# Substitutions in an antibody Fv directed at ycf53

The target was the uncharacterized protein ycf53 from *Cyanidium caldarium*.

Target sequence: MNRIRFISLILNLDSCDSNIQEYSRLAYVHDLNKLMDENFVSLLLIILKLAKNSKRLQPTYHNVYLFNLLKSYALSEIDGYVLGHFSRGFVNTLMHYKNAQYETLESLLSANNFFEANKFTQQILLELAGEQSKQRNWMYFTDVHSINHQSVSDLNHLWELYSQGNFGFSIQKRIWISVNKNWKKFWKKIGWINSNSKWLKYPGEFMWAVNAPPGHLPLFNQLRGVYVLEFIFDYYL

Starting Fv, with the heavy chain (HC) and light chain (LC) each numbered sequentially: VH: QVQLVQSGAEVKKPGASVKVSCETSGYTFTSYGISWVRQAPGHGLEWMGWISAYNGDTNYAQKLQGRVTMTTDTSTSTAYMELRSLRSDDTAVYYCARDEWFGDYYFDYWGQGTLVTVSS VL: DIQMTQSPSSVSASVGDRVTITCRASQGISSWLAWFQHKPGKAPKLLIYAASSLQSGVPSRFSGSGSGTDFTLTISSLQPEDFATYYCQQANSYPLTFGQGTRLEIK

A model of the two together, with the target as the first chain:
Amino acid sequence: MNRIRFISLILNLDSCDSNIQEYSRLAYVHDLNKLMDENFVSLLLIILKLAKNSKRLQPTYHNVYLFNLLKSYALSEIDGYVLGHFSRGFVNTLMHYKNAQYETLESLLSANNFFEANKFTQQILLELAGEQSKQRNWMYFTDVHSINHQSVSDLNHLWELYSQGNFGFSIQKRIWISVNKNWKKFWKKIGWINSNSKWLKYPGEFMWAVNAPPGHLPLFNQLRGVYVLEFIFDYYL
Amino acid sequence: QVQLVQSGAEVKKPGASVKVSCETSGYTFTSYGISWVRQAPGHGLEWMGWISAYNGDTNYAQKLQGRVTMTTDTSTSTAYMELRSLRSDDTAVYYCARDEWFGDYYFDYWGQGTLVTVSS
Amino acid sequence: DIQMTQSPSSVSASVGDRVTITCRASQGISSWLAWFQHKPGKAPKLLIYAASSLQSGVPSRFSGSGSGTDFTLTISSLQPEDFATYYCQQANSYPLTFGQGTRLEIK
Repeated sequence: MNRIRFISLILNLDSCDSNIQEYSRLAYVHDLNKLMDENFVSLLLIILKLAKNSKRLQPTYHNVYLFNLLKSYALSEIDGYVLGHFSRGFVNTLMHYKNAQYETLESLLSANNFFEANKFTQQILLELAGEQSKQRNWMYFTDVHSINHQSVSDLNHLWELYSQGNFGFSIQKRIWISVNKNWKKFWKKIGWINSNSKWLKYPGEFMWAVNAPPGHLPLFNQLRGVYVLEFIFDYYL
Repeated sequence: QVQLVQSGAEVKKPGASVKVSCETSGYTFTSYGISWVRQAPGHGLEWMGWISAYNGDTNYAQKLQGRVTMTTDTSTSTAYMELRSLRSDDTAVYYCARDEWFGDYYFDYWGQGTLVTVSS
Repeated sequence: DIQMTQSPSSVSASVGDRVTITCRASQGISSWLAWFQHKPGKAPKLLIYAASSLQSGVPSRFSGSGSGTDFTLTISSLQPEDFATYYCQQANSYPLTFGQGTRLEIK
């Protein structure tokens, strides 16, 4: 990968960007450390700020990953100034999400804190399901009908973007369909049960990293069956 | 180390009520369910019902519906089972048992049992 | 309700014997079945979950098999500590139900 290709990816100008696959998702990681110096990082952050102001920049797997990586290399006052324009989080800034909790969720995901991001996702879902779900600290099956479609879509989008397409309810739905909606095969494929069909024990047996099986996160506690998760898959995604 | 410690043996007259406690330790109480299982003398195991320590939701065996109430106290990590309108055929050893995370119905750890004797 | 029927109701066997206990569900329960060991004066102990998965700390001489309606617990070489009553339990749907038990005795 060269610097021109990098700029093209971060600006979402590559014509193959619409076909985000496993190869393109991670293909540039090894080359990035070779390209990075203080001047190039500053240039890329300035380009991102200008692209933000154009209102045409959309978050993608590539530019979310690149922005996170650039933050780890940022070393100058110029970088600090430019990063201040993304203080709400890269995706929240570009998408103008109104729920302040999505800023917290994005912060957790951008830090690769998938454990806390998972816990916070459960809190967000409970609040979206209404007052009774929030007070009970869990979602009864009829409460799921109260959740706003856009809110679920936005929540899922953050998970997809910060996991390079590995996590999110949409990824789980795709896997569930691929096994003909067979729940036992689904749970094995996303890694919630082991090869002996035993449920993994929370939290220590789950994988809290992007190298977990596709669809491994977020977790969803199914007390008495799969109704809430099935409703999310069928009606919100 | 996971432990479930139950209250002591009780002797009751027909028509009375009994409330058995199950104090848990060594795990995150709210991440699991608690089932209650009893064994009458000369009989096998009988599931009585289940309560989620996560949300307080319950499911009772139909035979006991209307006579049983299961509750939890998250501040003490304790589950309770109350059986009302006791009959002589309610004489049994009563167990609490923990259910696994994401797996309803596999009881990996059990309390020591509580003998309840109902006699005239 | 799903009825669980165990066979036999009792078995006499010697140390070193291979013992097989069967459990039949009144309707399909997929692989949602557990096996328990119960000794007098002690709490039941989980041996097998999900029909064939060995619980942590349970000796490898215990094994489970089956799916659908027919399930089997096998003890490959009996030890003195294995003499107990064994229960199957379906985990498919409420109400949860146990088999009537199989008592394993010294011959």

All structures and outcomes described here were computed, and none was measured.

## HC Ser31→Glu, Gly33→Asp and Asp104→Glu

Placing acidic substitutions at HC 31 and 33 (CDR-H1) and HC 104 (CDR-H3) left predicted affinity equally poor. Neither this variant nor the starting Fv had a reliable binding pose, so the starting Fv remained the current lead.

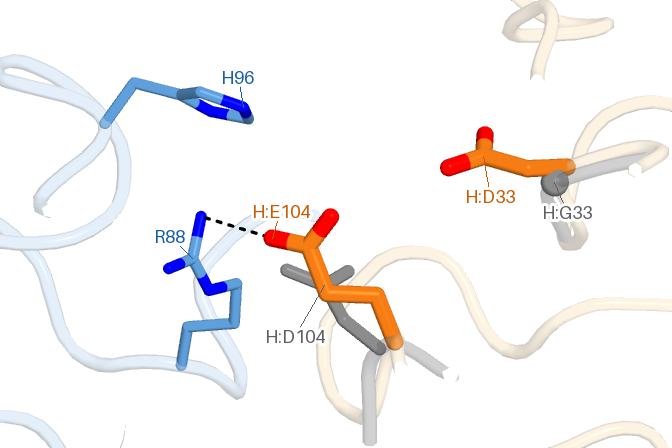
HC Asp104→Glu and Gly33→Asp are shown with target Arg88 and His96, with old side chains in gray, new ones in orange and target residues in blue. Throughout, dashed lines are the polar contacts of just the one model drawn; some don't hold up in repeat predictions, and the text doesn't count them.

## LC Ser53→Asn

LC Ser53→Asn, in CDR-L2, was expected to leave affinity unchanged. Exchanging one small polar side chain for another produced no credible interface, and the substitution was dropped.

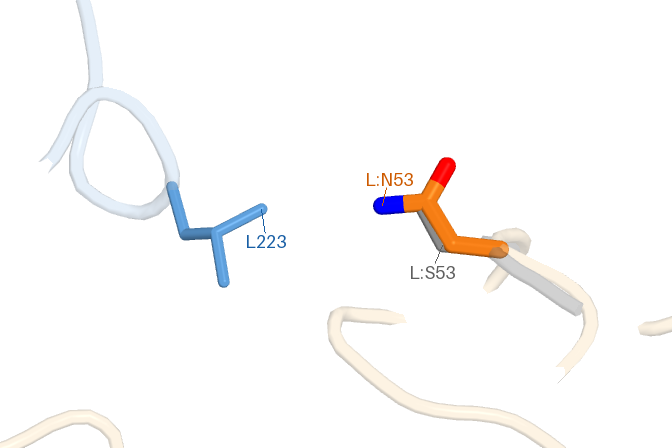
LC Ser53→Asn is shown with target Leu223.

## HC Asn55→Phe and Tyr106→Asp

Together, HC Asn55→Phe (CDR-H2) and Tyr106→Asp (CDR-H3) were expected to enhance affinity greatly. A well-defined complex emerged, in which HC Phe55 lay against target Trp187 and Leu223 while HC Asp106 formed a salt bridge with target Lys201. Covering a hydrophobic patch and pairing opposite charges could each have helped, but their effects were not separated. This variant became the current lead.

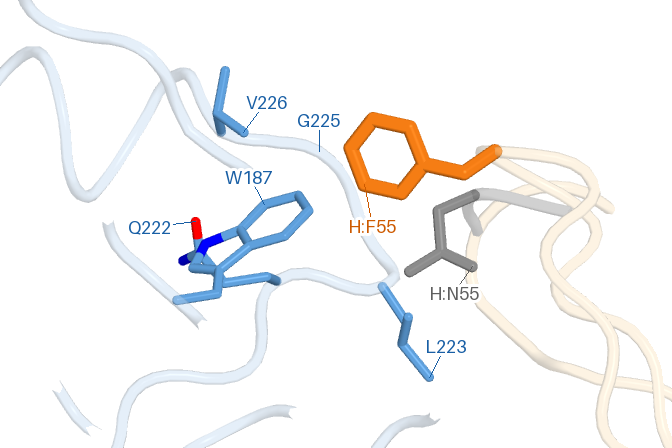
HC Asn55→Phe is shown with target Trp187, Leu223 and Val226.

## HC Thr58→Gln and LC Trp32→Val

A large reduction in affinity was expected from HC Thr58→Gln (CDR-H2) with LC Trp32→Val (CDR-L1). In the current lead, the HC Thr58 backbone hydrogen-bonded to target Lys198, and LC Trp32 rested on target Phe115 and Pro203. The variant had no dependable pose and was discarded. Valine may have been too small to replace the indole, although the glutamine could also have contributed.

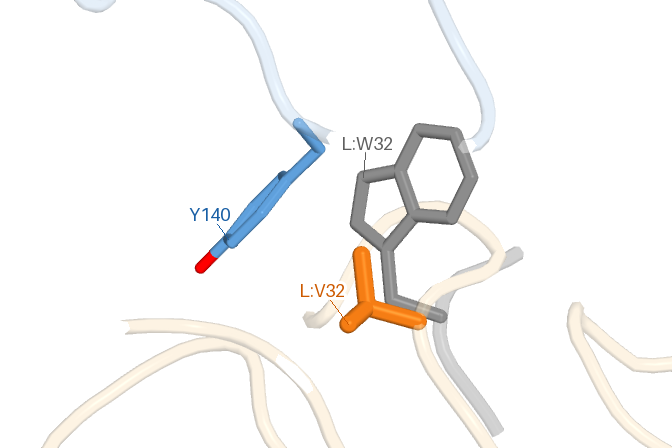
LC Trp32→Val is shown with target Tyr140.

## HC Asp104→Glu, HC Tyr105→Pro and LC Ser93→Arg

Combining HC Asp104→Glu and Tyr105→Pro (CDR-H3) with LC Ser93→Arg (CDR-L3) was expected, with some doubt, to reduce affinity. HC 104 exchanged its salt bridge to target Lys119 for contact with target Tyr202, while LC 93 stayed against target Glu205. Backbone hydrogen bonds from LC Ala91 and Asn92 to target Lys201 and Gly204, respectively, disappeared. HC 105 made no consistent contact in either form, but proline's constrained backbone may have shifted its neighbours. The current lead was retained.

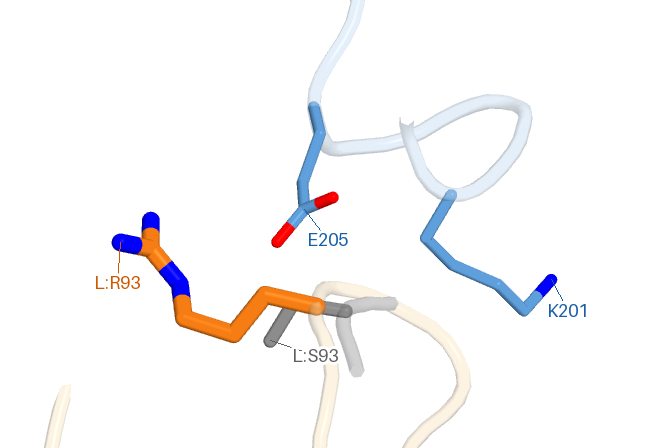
LC Ser93→Arg is shown with target Lys201 and Glu205.

## HC Tyr32→Trp and LC Tyr94→Trp

Replacing both HC Tyr32 (CDR-H1) and LC Tyr94 (CDR-L3) with tryptophan was expected to reduce affinity sharply. HC Tyr32 had only grazed target Trp138 and Arg224, whereas LC Tyr94 had lain against target Lys201 and made a backbone hydrogen bond to target Glu205. The pose became uncertain, perhaps because one or both larger rings did not fit, and neither was kept.

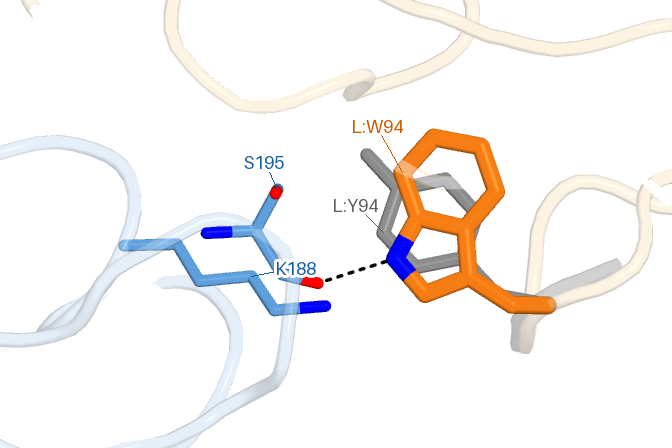
LC Tyr94→Trp is shown with target Lys188 and Ser195.

## HC Asp104→Glu and Tyr105→Ser

The CDR-H3 pair HC Asp104→Glu and Tyr105→Ser was expected to enhance affinity slightly. The longer glutamate preserved the salt bridge to target Lys119 and also packed against that lysine, although the backbone bond between LC Asn92 and target Gly204 was lost. HC Ser105, like the tyrosine, had no lasting target contact. The result suggested that HC Glu104 alone did not explain the probable setback of the proline-containing variant. Both substitutions entered the current lead.

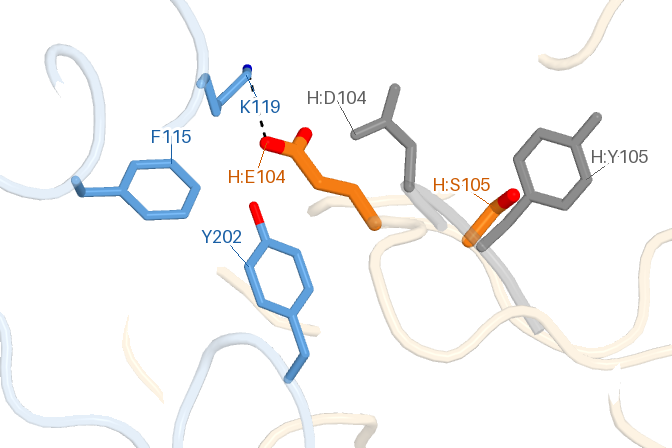
HC Asp104→Glu and Tyr105→Ser are shown with target Phe115, Lys119 and Tyr202.

## HC Ser31→Trp and Glu100→Trp

HC Ser31→Trp (CDR-H1) with Glu100→Trp (CDR-H3) was expected to reduce affinity severely. Both original residues had engaged target Arg224, HC Glu100 through a salt bridge and HC Ser31 through packing and a backbone hydrogen bond. The serine had also contacted target Trp138. Added bulk and a missing counter-charge plausibly explained why no reliable pose remained, and the variant was rejected.

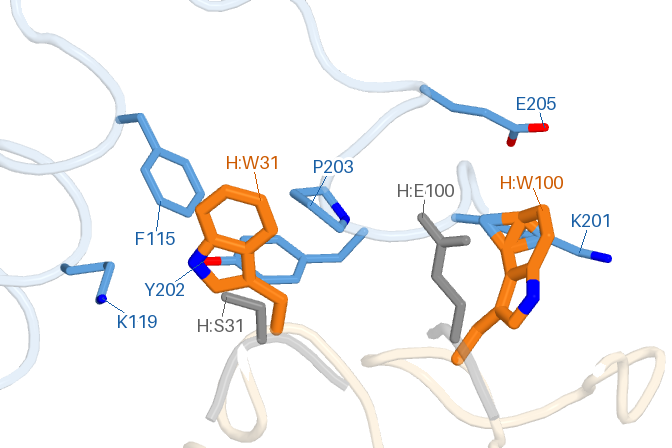
HC Ser31→Trp and Glu100→Trp are shown with target Phe115, Lys119, Lys201 and Tyr202.

## HC Phe102→Ile

Little change in affinity was expected from HC Phe102→Ile in CDR-H3. Isoleucine kept the contacts with target Tyr202 and Asn221 but lost those with target Gln122 and Leu219. New packing of HC Ser52 on target Leu223 and LC Asn92 on target Gly204 may have compensated. The aromatic ring appeared dispensable, but the current lead stood.

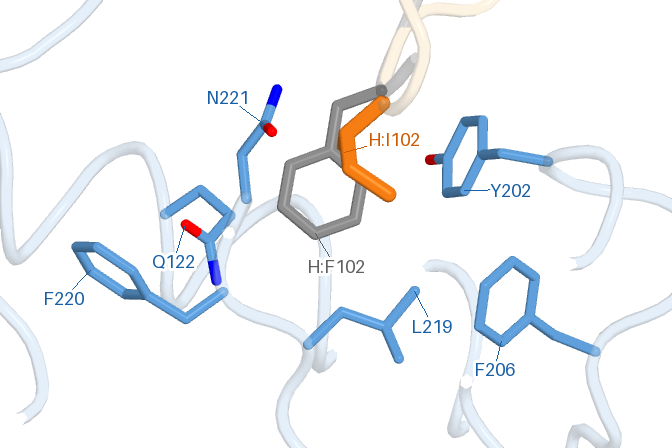
HC Phe102→Ile is shown with target Gln122, Tyr202, Leu219 and Asn221.

## LC Ala91→His and Ser93→Arg

In CDR-L3, LC Ala91→His with Ser93→Arg left expected affinity about the same. Histidine traded a backbone hydrogen bond to target Lys201 for glancing contacts with target Lys201, Tyr202 and Pro203, while arginine, like serine, lay against target Glu205. Elsewhere, HC Ser52 gained contact with target Leu223, and HC Glu100 lost its salt bridge to target Arg224. These changes may have cancelled out, and neither substitution was adopted.

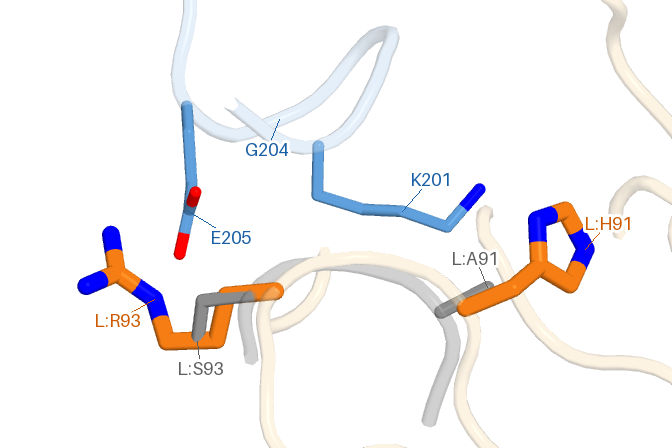
LC Ala91→His and Ser93→Arg are shown with target Lys201, Gly204 and Glu205.

## HC Gly103→Asp and LC Ser93→Arg

Pairing HC Gly103→Asp (CDR-H3) with LC Ser93→Arg was expected to reduce affinity greatly. The glycine had brushed target Tyr202 and the serine had contacted target Glu205, but the variant could not be placed reliably and was abandoned. Because LC Arg93 had just been tolerated, the aspartate was the likelier cause, possibly through adding charge to an already acidic loop.

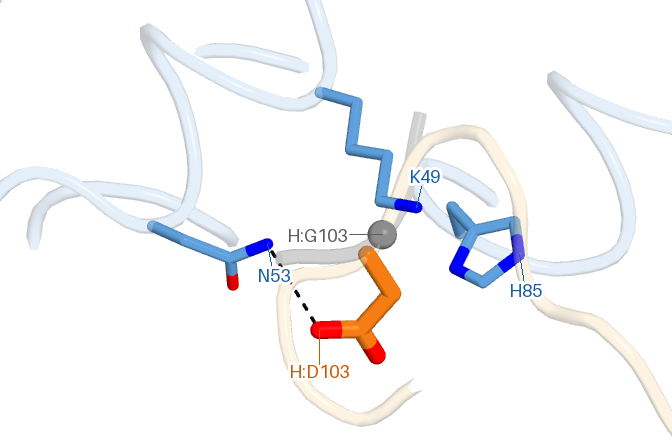
HC Gly103→Asp is shown with target Lys49, Asn53 and His85.

## HC Phe102→Leu, HC Gly103→Ser and LC Ala91→Tyr

HC Phe102→Leu and Gly103→Ser (CDR-H3), together with LC Ala91→Tyr (CDR-L3), were expected to enhance affinity. Leucine retained contact with target Tyr202, Leu219 and Asn221, gave up target Gln122, and reached target Phe206 and Phe220. HC Ser103 still only skimmed target Tyr202. LC Tyr91 packed against target Lys201 and Pro203 in place of the earlier backbone hydrogen bond. In addition, HC Ser52 met target Leu223 and HC Glu104 met target Phe115. A better nonpolar fit may have underlain the gain, though no single substitution could be credited. All three passed into the current lead.

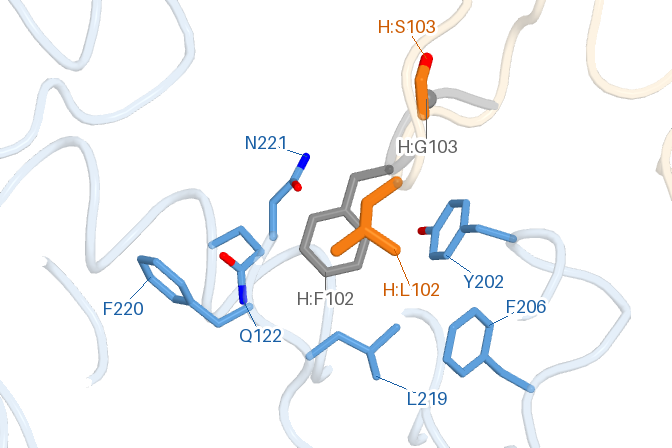
HC Phe102→Leu and Gly103→Ser are shown with target Tyr202, Phe206, Leu219 and Phe220.

## HC Tyr54→Gln and Trp101→Met

Reduced affinity was expected for HC Tyr54→Gln (CDR-H2) with Trp101→Met (CDR-H3). Glutamine maintained the tyrosine's contacts with target Leu223, Arg224 and Gly225. Methionine kept contact with target Leu223 and made a backbone hydrogen bond to target Asn221, but lacked the indole's packing against target Trp192, Trp199 and Phe206 and its bond to the backbone of target Leu200. HC Ser52 and Leu102 also lost contacts, which gains by HC Thr28 and Phe55 apparently did not offset. Removal of the tryptophan seemed the main cause, and the current lead was kept.

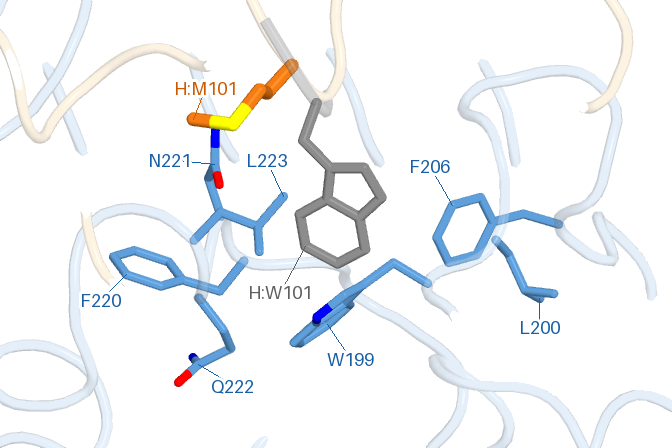
HC Trp101→Met is shown with target Trp199, Leu200, Phe206, Asn221 and Leu223.

## HC Ser105→Asn, LC Ala50→Lys and LC Ser93→Arg

Affinity was expected to hold roughly steady with HC Ser105→Asn (CDR-H3), LC Ala50→Lys (CDR-L2) and LC Ser93→Arg (CDR-L3). HC 105 still lacked a stable partner, while the previously unengaged LC 50 brought a positive charge near target Lys119. LC Arg93 stayed on target Glu205 and added packing and a hydrogen bond to the backbone of target Gly204. Elsewhere, backbone hydrogen bonds formed as some packing was lost. Repulsion and lost packing may have balanced the new bonds, and the variant was not carried forward.

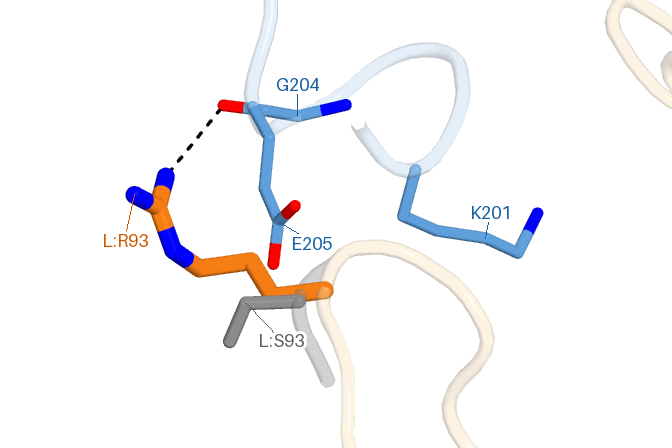
LC Ser93→Arg is shown with target Lys201, Gly204 and Glu205.

## HC Ser105→Asn, LC Ala50→Ser and LC Ser93→Arg

With LC Ala50→Ser accompanying HC Ser105→Asn and LC Ser93→Arg, no appreciable change in affinity was expected. Neither HC 105 nor LC 50 engaged the target consistently before or after, and LC 93 simply kept its contact with target Glu205. The current lead was unchanged.

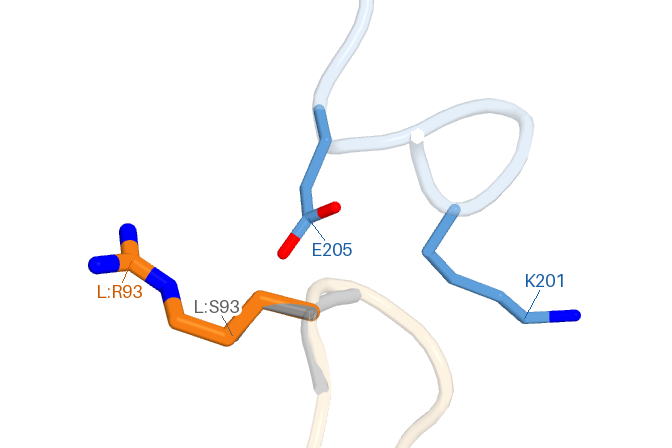
LC Ser93→Arg is shown with target Lys201 and Glu205.

## The final design and what the predictions favored

The best design overall came from the variant that introduced HC Phe102→Leu, HC Gly103→Ser and LC Ala91→Tyr. It also carried HC Asn55→Phe, Asp104→Glu, Tyr105→Ser and Tyr106→Asp, and its predicted affinity was far above that of the starting Fv.

Final sequence: VH: QVQLVQSGAEVKKPGASVKVSCETSGYTFTSYGISWVRQAPGHGLEWMGWISAYFGDTNYAQKLQGRVTMTTDTSTSTAYMELRSLRSDDTAVYYCARDEWLSESDFDYWGQGTLVTVSS VL: DIQMTQSPSSVSASVGDRVTITCRASQGISSWLAWFQHKPGKAPKLLIYAASSLQSGVPSRFSGSGSGTDFTLTISSLQPEDFATYYCQQYNSYPLTFGQGTRLEIK

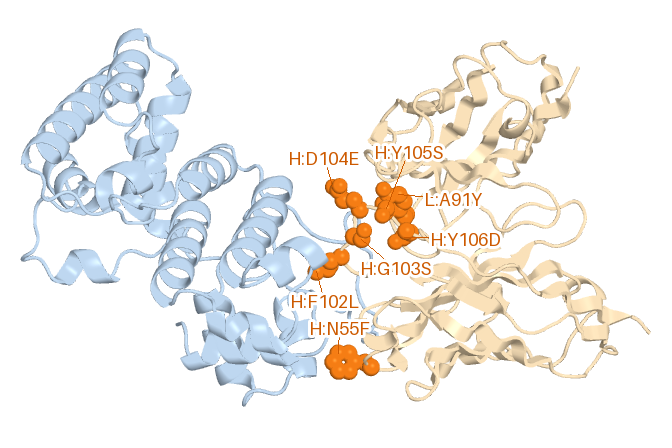
The final complex is shown with the target in pale blue, the binder in pale orange and side chains differing from the start as orange spheres.

The predictions favored a hydrophobic centre, with tryptophan at HC 101 against target Trp192, Trp199 and Phe206, and a nonpolar residue such as leucine at HC 102 against target Tyr202 and Leu219. Aromatic side chains extended this surface: HC Trp50, Tyr54 and Phe55 around target Leu223, and LC Trp32, Tyr91 and Tyr94 across target Phe115, Lys201 and Pro203. Acidic residues at HC 100, 104 and 106 matched target Arg224, Lys119 and Lys201, respectively.

Small neutral residues suited HC 31 and 103, whereas HC 105, LC 50 and LC 93 tolerated some variety. Although the evidence came from combined substitutions, the predictions argued against shrinking HC Trp101 or LC Trp32, against tryptophan at HC 31, 32 or 100 or at LC 94, against aspartate at HC 103 and, more tentatively, against proline at HC 105.